Q: The target is a CspA family cold shock protein from Rhodobacterales.

Target sequence: MNKLATLSLAQPTSQKGMVKWFDSTRGFGFVVIDGVETDFLLHQNVLHGFGRTSIAEGSGVEFAYQSTDNGYKITELFSITPPQIDVSRAPEVEPDIVFEERVPARVKWFDPAKGYGFVNQFGSAEDIFVGIAILRKSMLGELQSGDALCIQIAETDGRKSVFSVHDWC

Starting minibinder: MKLVEVDDEEKGLRVQVYLFLNDDGEYLLYIRPLKYDEYYGTYQDAEPPIEKKLDIDQDEMDKVFNKIKKFLEENGIEGFIKEFNR

Predicted complex (target, then binder):
């Protein structure tokens, strides 16, 4: 006759943090925990164990880690919460200028994990910021490097960003 | 893992510098240039990150990182980025 042993449940130590950034091209990034001064290495191999190849900046994560002589590294993910992209959240200031002219531009790069990228006007090397919130307002799909866009530019304190994206110039 | 973050508030520049051992067994110096975007009120990636593989041992991490921090302090963010983009 088997006696059922009273199990002492040792809960695995898990932590909750937020993805600070992840470089999908290089396959690593870092996670932060509020009030903890060090960052936790998140390698692509751990994402593969969870069934992913990338993770968005601002994602909530529940994870296990190990301390090494070289710092902390994540060993396992238990859950991923999508980042809150607050599309109702307006930019914190009104732009100084919104240029009414629609101008052609080309996507330099856009990183879906970061939720932003940069574009250049034709004939200019100046980087103009584009955020995912603008894409959602314009009902556009995912941007690819080299895509041609028609944009309106906003300028604040001498720095340019995409104000809006249009189907035509 | 070693980390330093430096702001130049006058120019709206920030750089984040990591030195860490990757899972592949390589020591990486990873440099994230950032720029403050007044429209969004946050620092955003300003240009592609810079990655350097360093041929160092664990015992050398503190010494190497202290030299990197001193170079950053002496040259400022723009000088630092220019040097490591060579």
């Amino acid at each position: 006759m088997n006696k059922l042993a009273t199990l002492s449940l040792a809960q695995p130590t898990s932590q909750k943090g937020m993805v600070k950034w992840f470089d999908s091209t290089r396959g690593f990034g870092f996670v932060v925990i509020d009030g903890v001064e060090t960052d936790f290495l998140l390698h692509q191999n751990v994402l593969h164990g969870f069934g992913r190849t990338s993770i968005a900046e601002g994602s909530g994560v529940e994870f296990a880690y190990q301390s090494t002589d070289n710092g902390y590294k994540i060993t396992e993910l238990f859950s991923i919460t999508p980042p809150q992209i607050d599309v109702s959240r307006a930019p914190e200031v009104e732009p100084d200028i919104v240029f009414e002219e629609r101008v052609p531009a080309r996507v330099k790069w856009f990183d879906p994990a970061k939720g932003y990228g940069f574009v250049n006007q034709f004939g200019s090397a100046e980087d103009i910021f584009v955020g995912i919130a603008i894409l959602r307002k314009s009902m556009l799909g995912e941007l690819q490097s080299g895509d041609a866009l028609c944009i309106q530019i906003a300028e604040t304190d001498g720095r340019k960003s995409v104000f809006s994206v249009h189907d035509w110039c | 893992m070693k980390l330093v973050e430096v702001d130049d508030e006058e120019k709206g520049l920030r750089v984040q510098v990591y030195l860490f051992l990757n899972d592949d067994g390589e020591y990486l110096l990873y440099i994230r240039p950032l720029k403050y975007d007044e429209y969004y009120g946050t620092y955003q990636d300003a240009e592609p990150p810079i990655e350097k593989k360093l041929d160092i041992d664990q015992d050398e991490m503190d010494k190497v990182f202290n030299k990197i921090k001193k170079f950053l302090e002496e040259n400022g963010i723009e000088g630092f980025i220019k040097e490591f983009n060579r």

All structures and binding effects discussed here are computed predictions, not laboratory measurements.

The first step is F20→Y, in the binder's second strand. What happens?

A: Predicted binding is greatly reduced. The binder's F20 nestles against the target's F28, F30 and L41, and with tyrosine the complex has no reliable modelled arrangement. The added hydroxyl probably suits this nonpolar patch poorly. The starting design remains the template, the best design so far, on which the next swap is made.

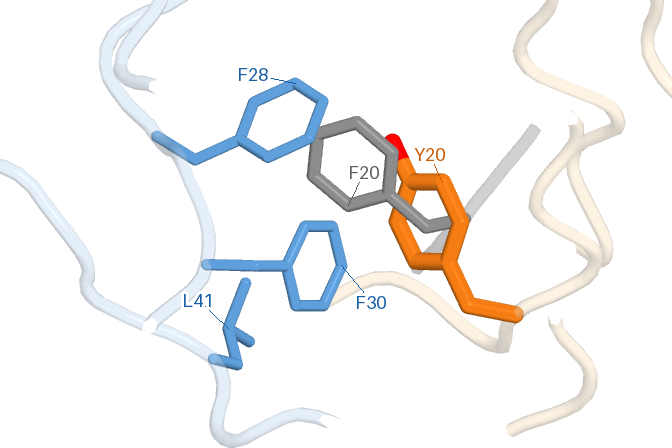
F20→Y, with the old side chain gray, the new one orange and target residues F28, F30 and L41 blue. In every panel, a dashed line is a polar contact in that particular model; the description keeps to bonds found in a majority of the models.

Q: What about P49→W, in a loop?

A: It is expected to hurt. Proline only grazes the target's D23 and R26. Tryptophan rests against that aspartate and forms a backbone hydrogen bond to R26, but the binder's Y30 loses its packing against the same aspartate. That disturbance may outweigh the new contacts.

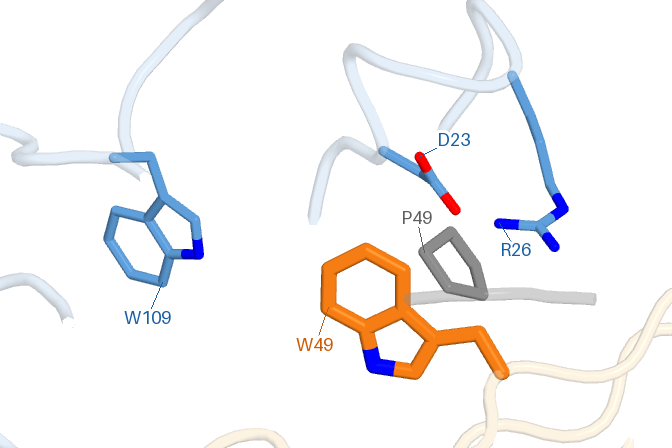
P49→W beside target residues D23, R26 and W109.

Q: And two loop swaps together, M1→F/Y40→F?

A: They bring a large predicted loss. In the template, M1 lies against the target's F30, T38 and D39 and shares a backbone hydrogen bond with its N70, while Y40 meets its P91 and F129. The variant cannot be placed with confidence, and neither swap can be blamed individually.

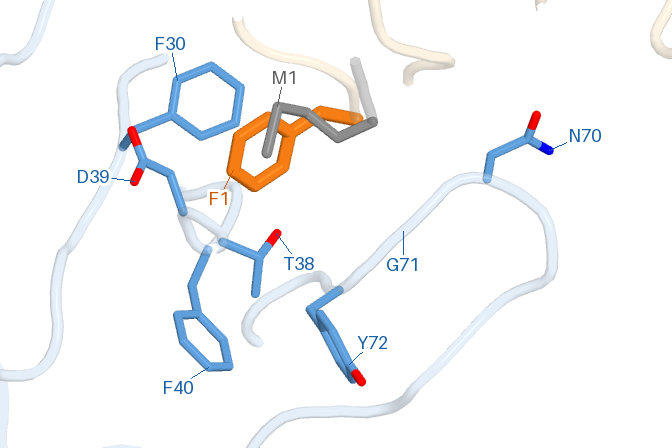
M1→F overlaid on the earlier pose, with target residues including F30, T38, D39 and N70.

Q: How does Y27→L/R32→M, in the third strand, fare?

A: Predicted binding falls sharply. The binder's Y27 touches and hydrogen-bonds to the target's N70, and R32 leans on the target's W21. Both swaps remove polar groups, but no dependable binding geometry emerges to show which matters more.

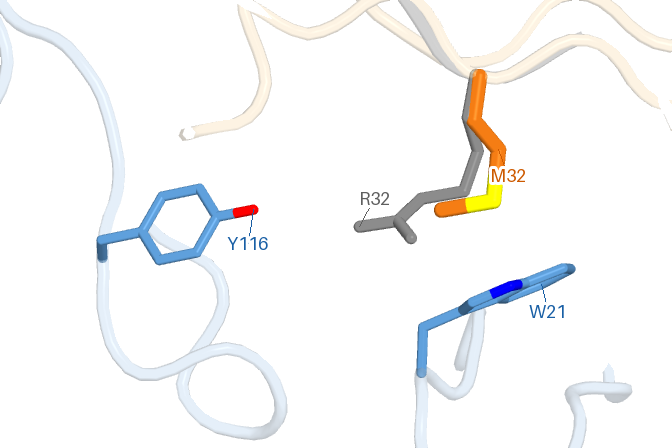
R32→M overlaid on the earlier pose, with target residues W21 and Y116.

Q: What comes of D23→W/D45→Q, in a binder loop and the fourth strand?

A: Predicted binding is improved, and this becomes the template. Tryptophan trades a salt bridge with the target's K73 for broader packing across its L41, H43 and K73. Glutamine gives up D45's contacts with the target's W109, K114 and Y116, including another salt bridge.

The binder also shifts: its Y40 loses packing against the target's P91 and F129 and gains a backbone hydrogen bond to R89. Covering more of the nonpolar patch could explain the gain, though neither swap is tested alone.

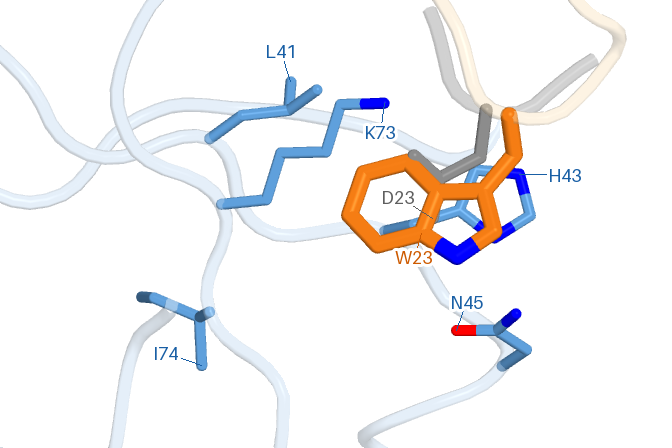
The binder's D23→W among target residues including L41, H43 and K73.

Q: What does Y30→R do in the third strand?

A: It is expected to hurt badly. The binder's Y30 sits among the target's W21, D23, R26 and F28, hydrogen-bonding to that D23. With arginine, no trustworthy complex is modelled. Likely reasons are the loss of a flat ring among aromatic neighbours and a new positive charge near R26.

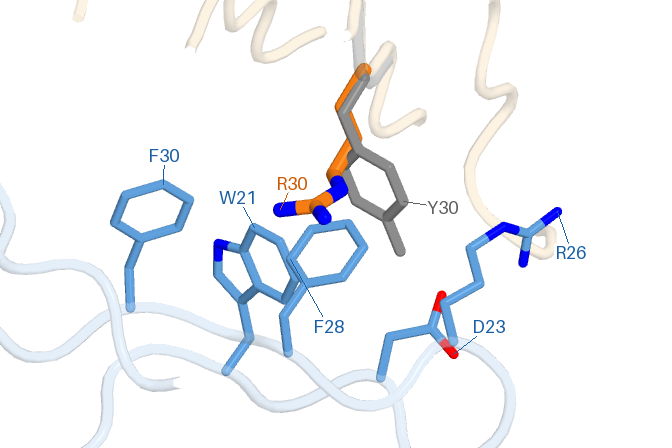
Y30→R overlaid on the earlier pose, with target residues W21, D23, R26, F28 and F30.

Q: Back at binder position 20, what about F20→W?

A: The result is a predicted loss. Tryptophan keeps the target's F28 and F30 but loses L41. Elsewhere, the binder's Y40 gains packing but drops its hydrogen bond to the target's R89, and contacts with the target's N70 thin out. The larger ring may change how the binder sits.

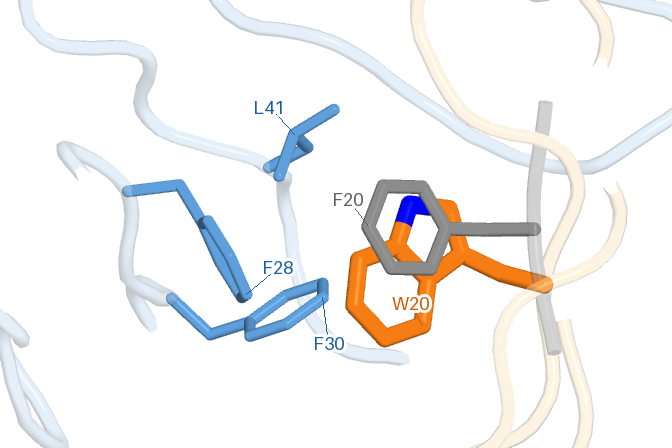
F20→W with target residues F28, F30 and L41.

Q: And Q16→Y, in the second strand?

A: This gives a predicted gain and joins the template. Glutamine scarcely reaches the target's K20 and W21, whereas tyrosine lies against both, plausibly because its ring offers a broad surface to the lysine chain and the indole. The binder's E5 also gains a salt bridge with K20, despite approaching the target's similarly charged D39, and the binder's P49 gains a backbone hydrogen bond to R26.

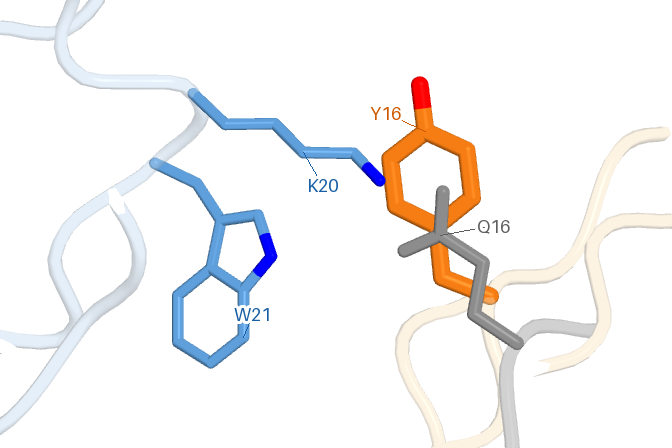
Q16→Y beside target residues K20 and W21.

Q: What does R32→M do on its own?

A: Predicted binding is reduced. Methionine still contacts the target's W21, as arginine does. However, the binder's Y30 stops packing against the target's D23, and P49 loses its hydrogen bond to the target's R26, suggesting that arginine supports the surrounding contacts.

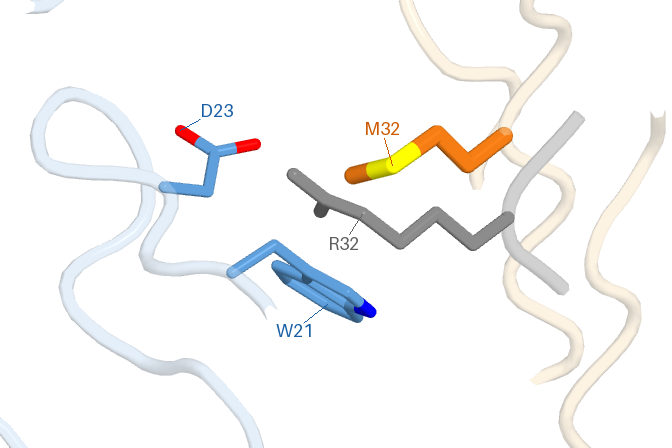
R32→M with target residues W21 and D23.

Q: How about L3→Q, in the first strand?

A: It is expected to help, and the template takes it on. Leucine merely brushes the target's K20 and D39. Glutamine fits against T38 and D39, hydrogen-bonding to the D39 side chain and the backbone of E37 and D39. An amide seems to suit this polar target loop better than a hydrocarbon. Meanwhile, the binder's Q58 replaces Y27 as a hydrogen-bond partner of the target's N70.

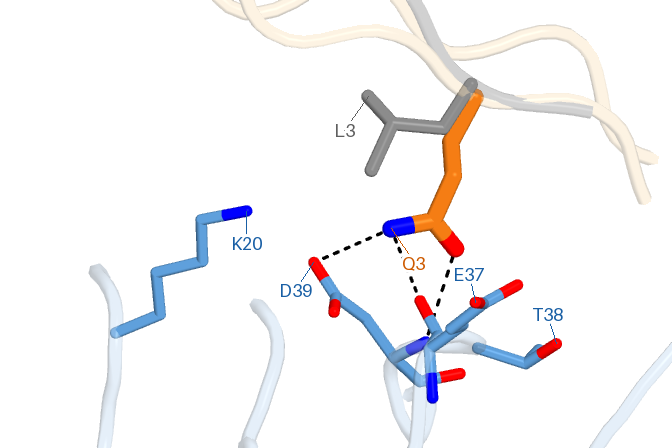
L3→Q beside target residues K20, E37, T38 and D39.

Q: What follows from E51→S, in the fifth strand?

A: Predicted binding is essentially unchanged, so the template keeps E51. Serine still touches the target's R26 but cannot form glutamate's salt bridge with it. That charge pair apparently adds little.

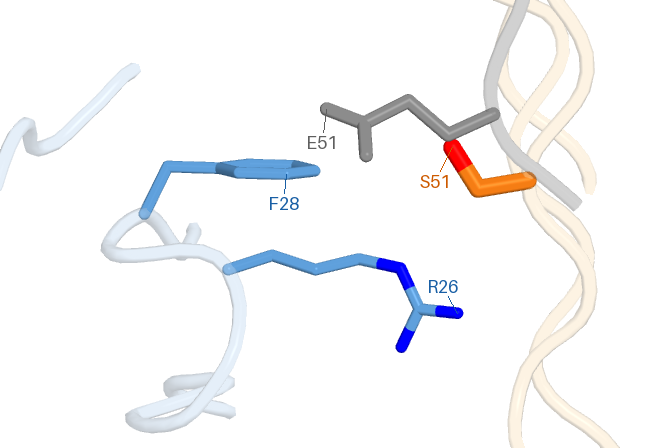
E51→S with target residues R26 and F28.

Q: How does F20→Y fare on the current template?

A: Again there is a large predicted loss. Of phenylalanine's target partners, tyrosine retains F28 but loses F30 and L41, and the binder's W23 comes away from F28. Together with the tryptophan result, this suggests a site with little tolerance for extra bulk or polarity.

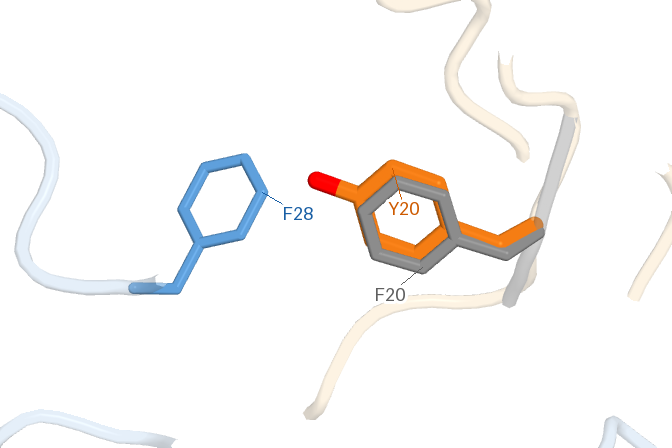
F20→Y beside target residue F28, with the old binder overlaid on the new pose.

Q: And the loop swap Y40→D?

A: It makes no appreciable predicted difference, and Y40 stays. In this template tyrosine only skims the target's R89, P91 and Y116, and aspartate just skims R89. There seems to be little contact to lose.

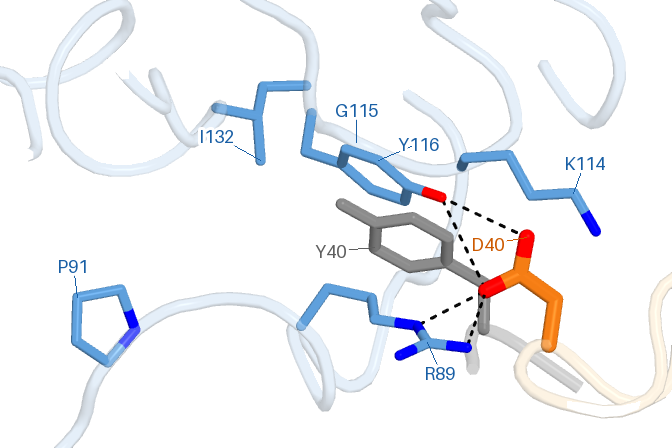
Y40→D with target residues including R89, P91 and Y116.

Q: What about Y16→Q, restoring the starting residue?

A: Predicted binding is strongly reduced. Close packing against the target's K20 and W21 dwindles to marginal contact. The binder's Q3 also loses its packing against the target's T38 and its hydrogen bond to the E37 backbone, so the ring may help position the adjacent strand.

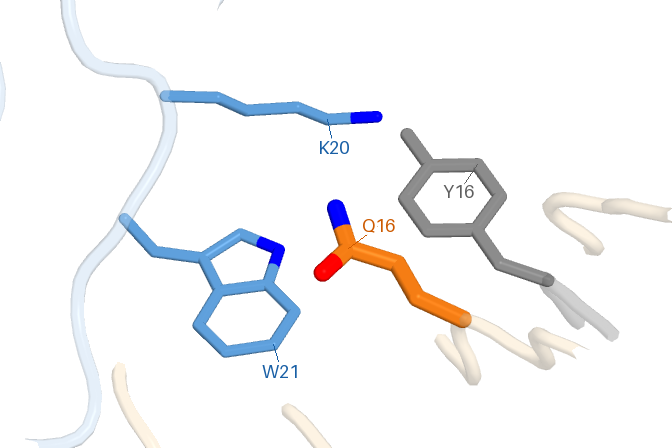
Y16→Q beside target residues K20 and W21.

Q: What happens with M1→N, at the binder's N terminus?

A: It is expected to hurt. The backbone hydrogen bond with the target's N70 survives, but methionine's packing against F30 and D39 disappears, as do the binder's E5 salt bridge and its W23 contact with the target's L41. Asparagine is probably too short and polar to substitute.

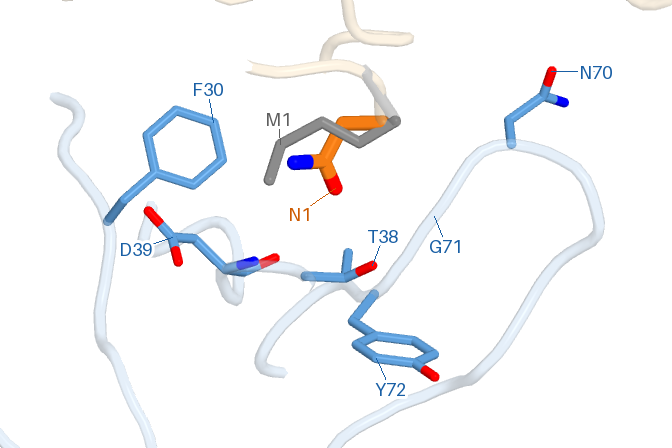
M1→N with target residues including F30, D39 and N70, the old binder overlaid on the new pose.

Q: And A46→P, in a loop?

A: That is a predicted loss. Neither residue makes lasting contact with the target, and the only other change is new packing of the binder's P49 against the target's R26. The contacts do not explain this outcome.

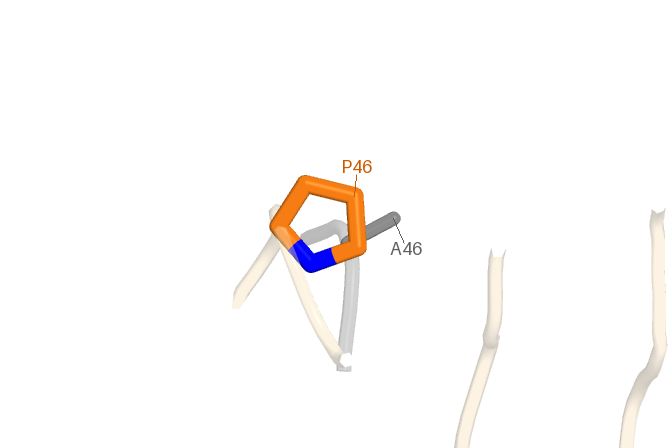
A46→P with the old binder overlaid on the new pose and no target residue near enough to draw.

Q: Which design is best overall?

A: The template carrying L3→Q/Q16→Y/D23→W/D45→Q. Its predicted binding is greatly improved over the start, and its interface is modelled with confidence.

Final sequence: MKQVEVDDEEKGLRVYVYLFLNWDGEYLLYIRPLKYDEYYGTYQQAEPPIEKKLDIDQDEMDKVFNKIKKFLEENGIEGFIKEFNR

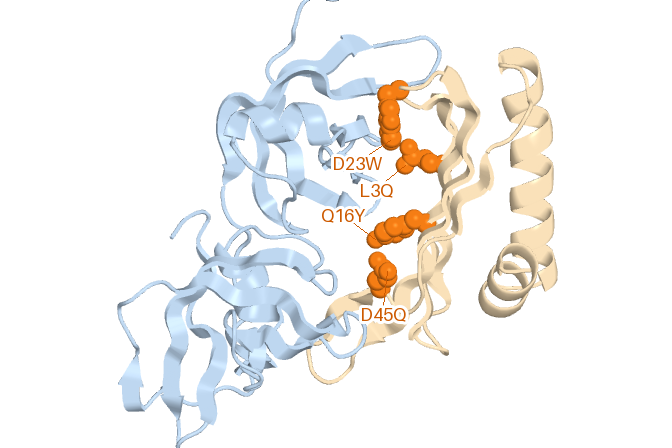
The final complex, with the target pale blue, the binder pale orange and side chains that differ from the start as orange spheres.

Q: What does this target want from a binder?

A: The predictions favor aromatic side chains covering the target's W21, F28, F30 and L41. On the binder, that means phenylalanine at 20 and tyrosines at 16 and 30. The binder's Y18, never swapped, adds packing and hydrogen bonds, and its W23 extends the cover to the target's H43, though its predicted benefit cannot be separated from D45→Q.

Around that core, they favor methionine at binder position 1 against the target's F30, glutamine at 3 to hydrogen-bond with the target's E37 to D39 loop, and arginine at 32 beside its W21. Binder positions 40 and 51 tolerate the swaps tried singly.

They disfavor a larger or more polar ring at 20, replacing the rings at 16 or 30 with polar chains, asparagine at 1, methionine at 32, proline at 46 and tryptophan at 49.